# Tuning an antibody against a C-type lectin domain

The target, a C-type lectin domain-containing protein from Percomorphaceae: MYFTSTMYKVLCVVDAGWRNDDCSKRRPFSCFHNGLVLVKENKTWEEAMERCRQQHRDLVSVTSESVLLETLRTSRWAQAARVWTGLRFLAGGWLWVSGETVSYQAWSPGETPQCPAWIRRCGALSLEGRRWESWDCADTLNFVCNIE

The starting antibody Fv: VH: EVQLQESGPSLVKPSQTLSLTCSVTGDSITLGFWSWIRKFPGNKLEYMGYIDLFGDTTYHPSLKSRISITRDTSKNQYYLQLNSVTTEDTATYYCASGSSPVWGAGTTVTVSS VL: DIVLTQSPATLSVTPGDSVSLSCRASQSVSSALHWYQQKSHESPRLLIKYAKTLASGIPSRFSGSGSGTDFTLSINSVETEDFGMYFCQQSYNRLKTFGGGTKLEIK

The site combines a target helix bearing R76, loops around Q79, E128 and D139, and strand residues R82, R130 and W135. Antibody residues are marked HC (heavy chain) or LC (light chain) and numbered sequentially along each chain; unmarked residues are the target's.

All structures and effects on binding are computed predictions, not measurements. Each variant is compared with the baseline, the best design so far.

## 1. LC S31F and LC R94Y

LC S31 hydrogen-bonds to R120, and LC R94 to the backbone of S75, R76, A78 and Q79. How do two aromatic replacements affect binding?

Result: Predicted binding becomes far less favourable. No reliable pose emerges, possibly because tyrosine cannot reproduce arginine's spread of hydrogen bonds.

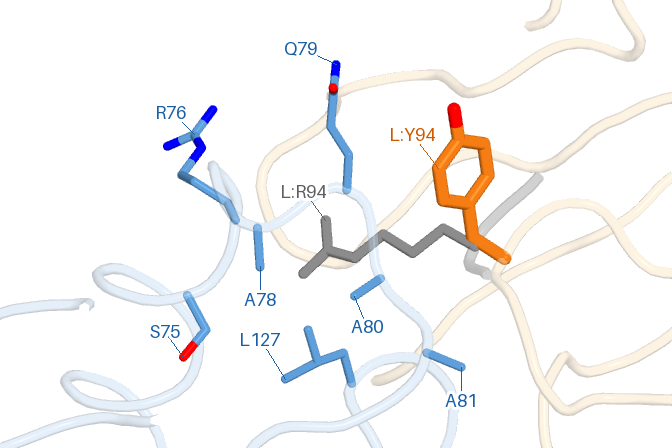
LC R94Y near S75, R76 and Q79, with the old side chain gray, the new orange and the target blue. Each close-up shows one of several predicted models, with close polar atoms joined by dashes; the text goes by what most predictions agree on, which may be fewer bonds.

## 2. HC D56S and LC S91A

HC D56 forms a salt bridge with R76, while the LC S91 backbone bonds to R82. Does this variant enhance binding?

Result: No, predicted binding is about the same, so the baseline stays. HC S56 hydrogen-bonds to R76 and LC A91 keeps the backbone bond, which may explain the tolerance.

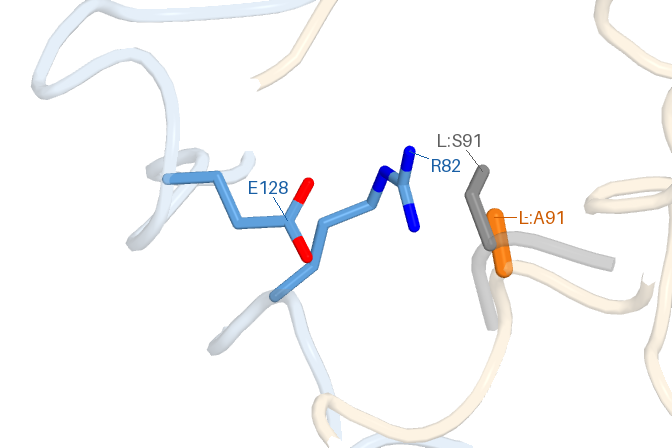
LC S91A with R82 and E128.

## 3. LC A32G and LC K96R

LC A32 rests against W135, and LC K96 pairs with E128. Does binding go down after these changes?

Result: Yes, predicted binding drops sharply, leaving the pose uncertain. Glycine may loosen the loop, or arginine may fit poorly despite keeping the charge.

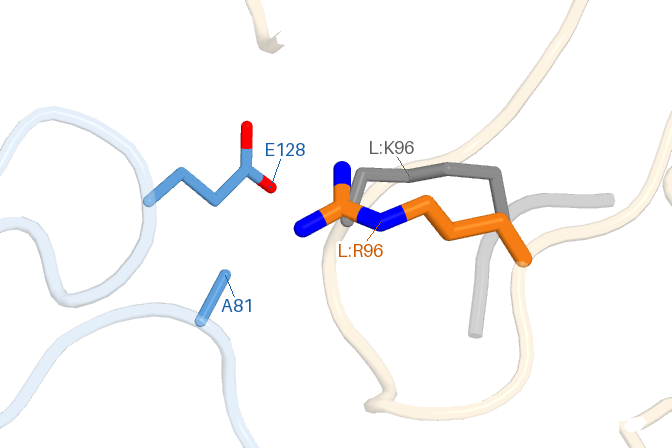
LC K96R with A81 and E128.

## 4. LC N93K and LC K96D

LC N93 grazes Q79 through A81 and E128, the salt-bridge partner of LC K96. Does rearranging the charges disrupt association?

Result: Yes, modelled association is severely disrupted. There is no dependable structure to inspect, but aspartate plausibly repels E128.

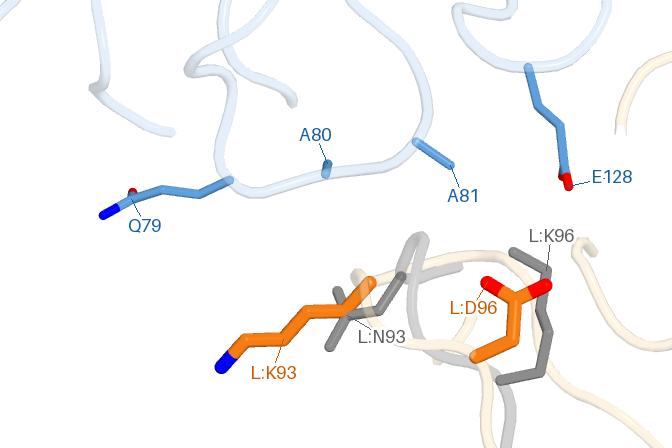
LC N93K and LC K96D with Q79, A81 and E128.

## 5. HC D56W and LC R94A

Both original residues contact R76, and LC R94 also bonds to the surrounding target backbone. What happens to the favourability of binding?

Result: It is predicted to fall steeply, with no convincing pose. Losing arginine's hydrogen bonds is a likely cause, though tryptophan could also crowd the helix.

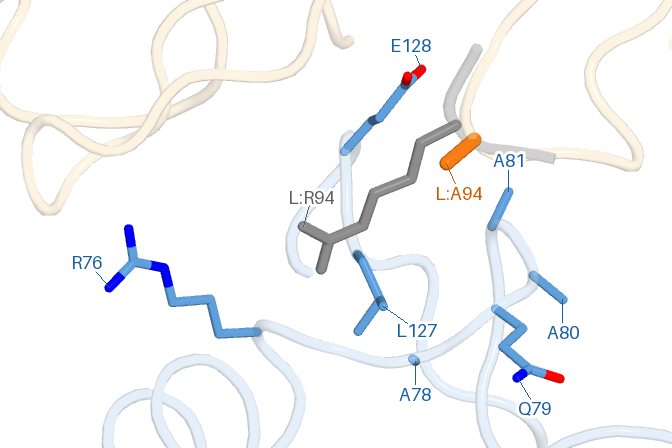
LC R94A with R76, Q79 and L127.

## 6. HC D56N and LC Y92N

HC D56 pairs with R76. LC Y92 lies against L141 and bonds to the backbone of A81 and T140. Do two asparagines enhance binding?

Result: No, they greatly reduce predicted binding, and the pose is unresolved. Since HC D56 proved replaceable in variant 2, suspicion falls on losing the tyrosine's reach.

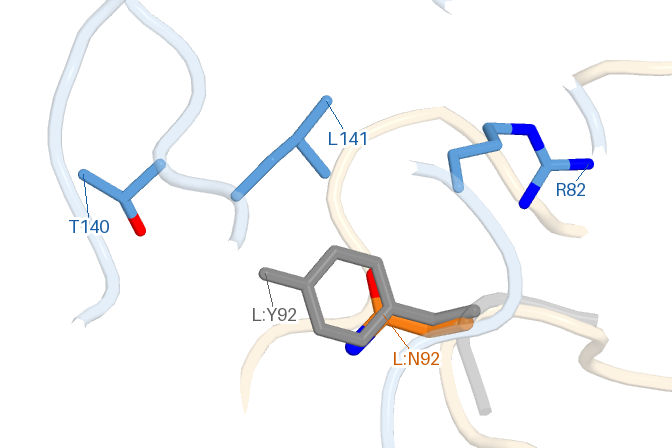
LC Y92N with R82, T140 and L141.

## 7. HC L53P and LC S30G

HC L53 leans on R130, and LC S30 hydrogen-bonds to D139. Does binding weaken with proline and glycine?

Result: No, predicted binding stays roughly level, and the baseline is kept. HC P53 has no lasting contact and LC G30 only brushes D139, suggesting that the original contacts are dispensable.

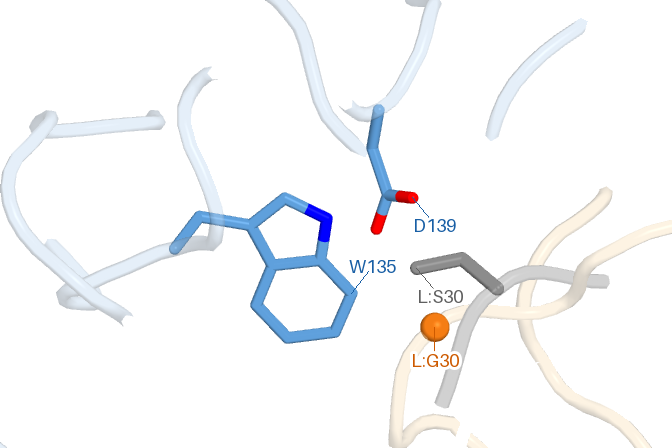
LC S30G with W135 and D139.

## 8. HC F33Y and HC S99D

HC F33 sits against E128, while HC S99 hardly reaches G129. Do these changes disrupt association?

Result: No, predicted association improves, and this becomes the baseline. HC Y33 stays against E128, and HC D99 forms a salt bridge with R82. That bridge may outweigh repulsion from nearby E128 and E133, and a lost bond between LC Y50 and E133, though either change could contribute.

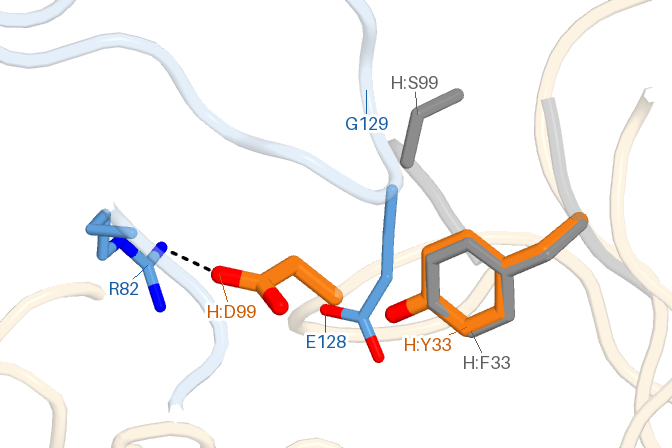
HC S99D and HC F33Y with R82, E128 and G129.

## 9. LC Y92L and LC L95P

LC Y92 engages A81, T140 and L141; LC L95 has no consistent target contact. How does binding respond?

Result: It becomes much less favourable in the prediction, without a trustworthy pose. Leucine lacks tyrosine's ring and hydroxyl, and proline may distort the loop.

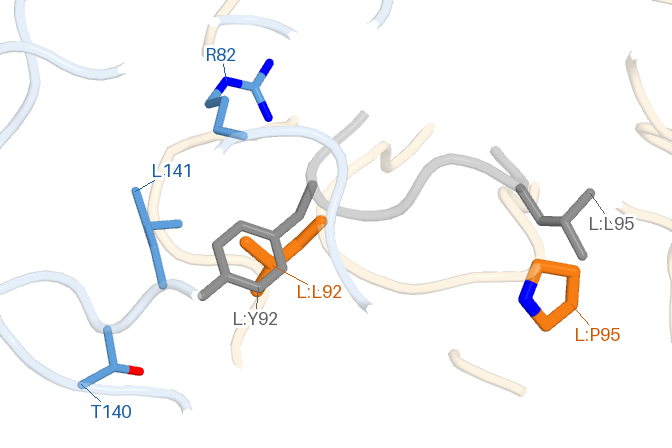
LC Y92L and LC L95P with R82, T140 and L141.

## 10. LC A32D and LC Y92M

LC A32 now just skims R82 and W135, while LC Y92 holds A81, T140 and L141. Does this pair strengthen binding?

Result: No, expected binding is far weaker, and placement is uncertain. Methionine may not replace the ring, or aspartate may be costly to bury.

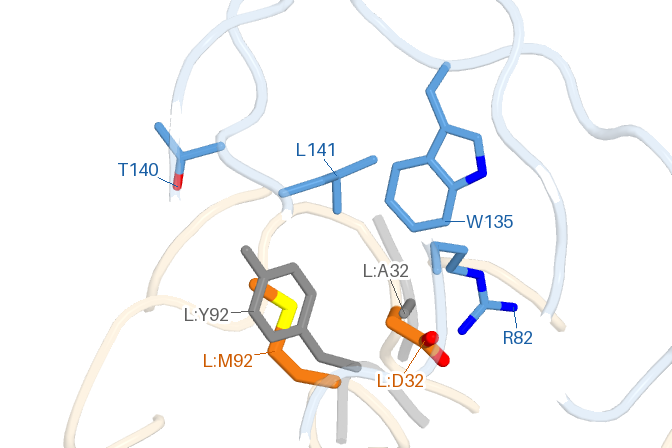
LC Y92M and LC A32D with R82, W135 and L141.

## 11. LC S30W and LC Y92W

LC S30 bonds to D139, beside the contacts LC Y92 makes with T140 and L141. Does binding decline with two tryptophans?

Result: Yes, computed binding declines greatly. No clear pose is found; perhaps the rings are too bulky for this target loop.

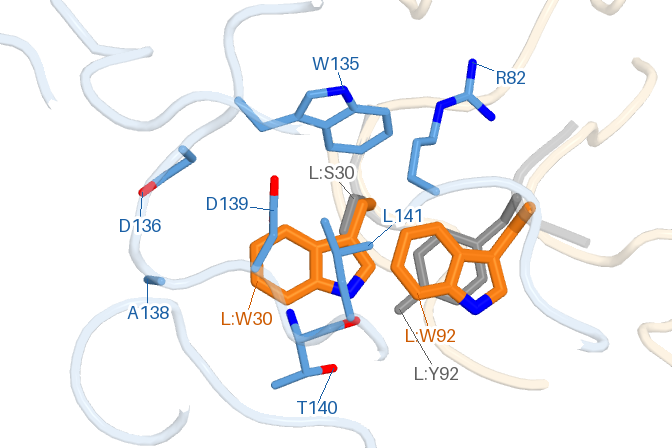
LC Y92W and LC S30W with D139, T140 and L141.

## 12. HC L31S and HC Y33W

HC L31 has no stable target contact, and HC Y33 lies against E128. Does this variant disrupt association?

Result: No, modelled association is promoted, and both changes join the baseline. HC W33 covers E128 and G129, while HC S31 lightly touches R130. The broader ring probably packs better, although its effect is not isolated.

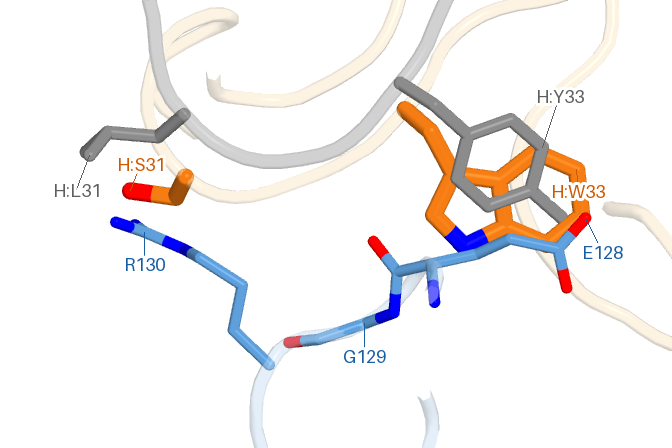
HC Y33W and HC L31S with E128, G129 and R130.

## 13. HC W33Y and HC D99Y

HC W33 covers E128 and G129, and HC D99 pairs with R82. How do two tyrosines affect the favourability of binding?

Result: It is predicted to drop a long way. HC Y33 meets L127 and E128, and HC Y99 meets G129. New hydrogen bonds elsewhere apparently cannot offset the lost salt bridge and indole ring.

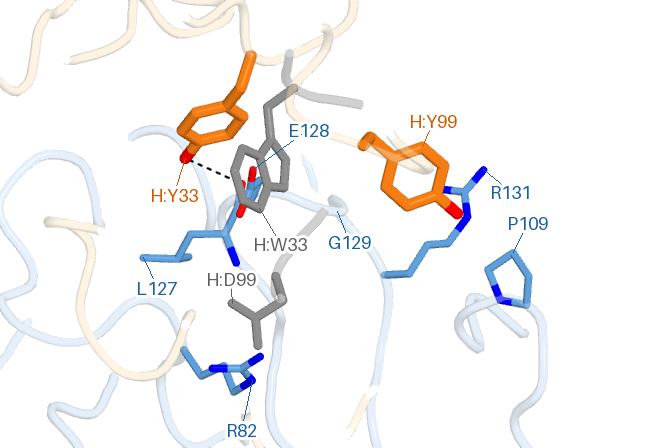
HC W33Y and HC D99Y with R82, E128 and G129.

## 14. HC S31W and HC W33R

HC S31 grazes R130, next to where HC W33 meets E128 and G129. Do these changes enhance binding?

Result: No, predicted binding is much reduced, with no credible pose. Arginine may pack poorly near positively charged R130, or the new tryptophan may clash.

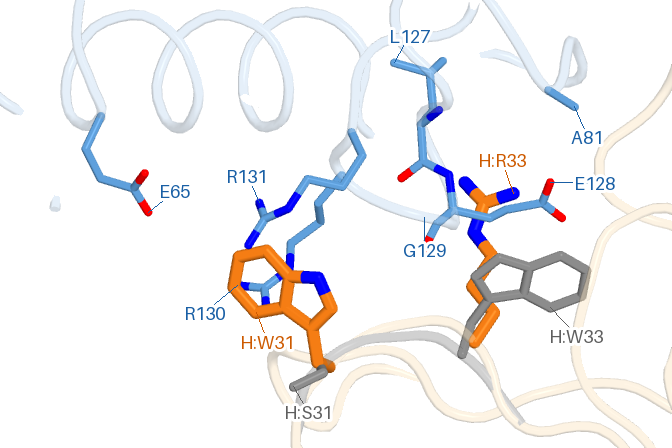
HC W33R and HC S31W with E128, G129 and R130.

## 15. HC S31L and HC W33F

HC S31 brushes R130, and HC W33 spans E128 and G129. Does binding go down when the starting residues return?

Result: Yes, predicted binding goes down. HC L31 still brushes R130, but HC F33 rests only on E128, consistent with a benefit from the larger ring.

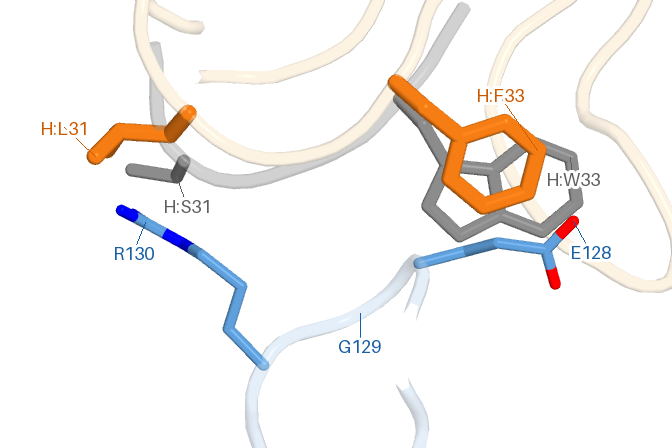
HC W33F and HC S31L with E128, G129 and R130.

## What the target wants

Variant 12 is the best design. It carries HC L31S, HC F33W and HC S99D, and is predicted to bind far better than the start.

Its sequence: VH: EVQLQESGPSLVKPSQTLSLTCSVTGDSITSGWWSWIRKFPGNKLEYMGYIDLFGDTTYHPSLKSRISITRDTSKNQYYLQLNSVTTEDTATYYCASGDSPVWGAGTTVTVSS VL: DIVLTQSPATLSVTPGDSVSLSCRASQSVSSALHWYQQKSHESPRLLIKYAKTLASGIPSRFSGSGSGTDFTLSINSVETEDFGMYFCQQSYNRLKTFGGGTKLEIK

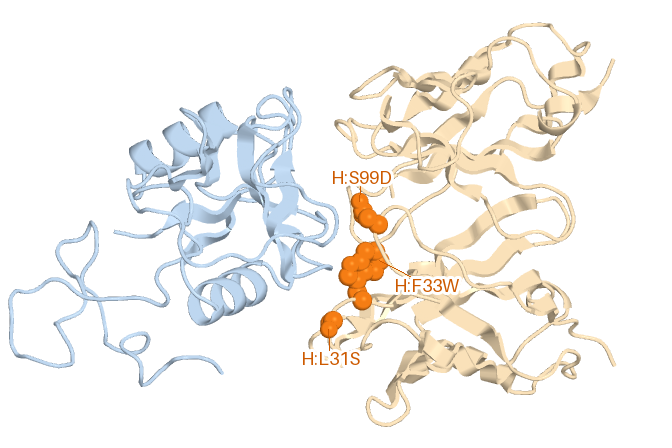
The final complex, with the target pale blue, the antibody pale orange and changed side chains as orange spheres.

The predictions favour a broad aromatic at HC 33 against E128 and G129, alongside a small residue at HC 31, and an acid at HC 99 facing R82. They also favour keeping three apparent anchors: LC Y92 reaching T140, LC R94 bonding to the target backbone from S75 to A80, and LC K96 pairing with E128.

There seems to be room for variation at HC 53, HC 56, LC 30 and LC 91. Because changes come in pairs, these individual roles remain inferences. The clearest thing to avoid is replacing a light-chain anchor: every variant that does so, even with similar chemistry, is predicted to bind far worse.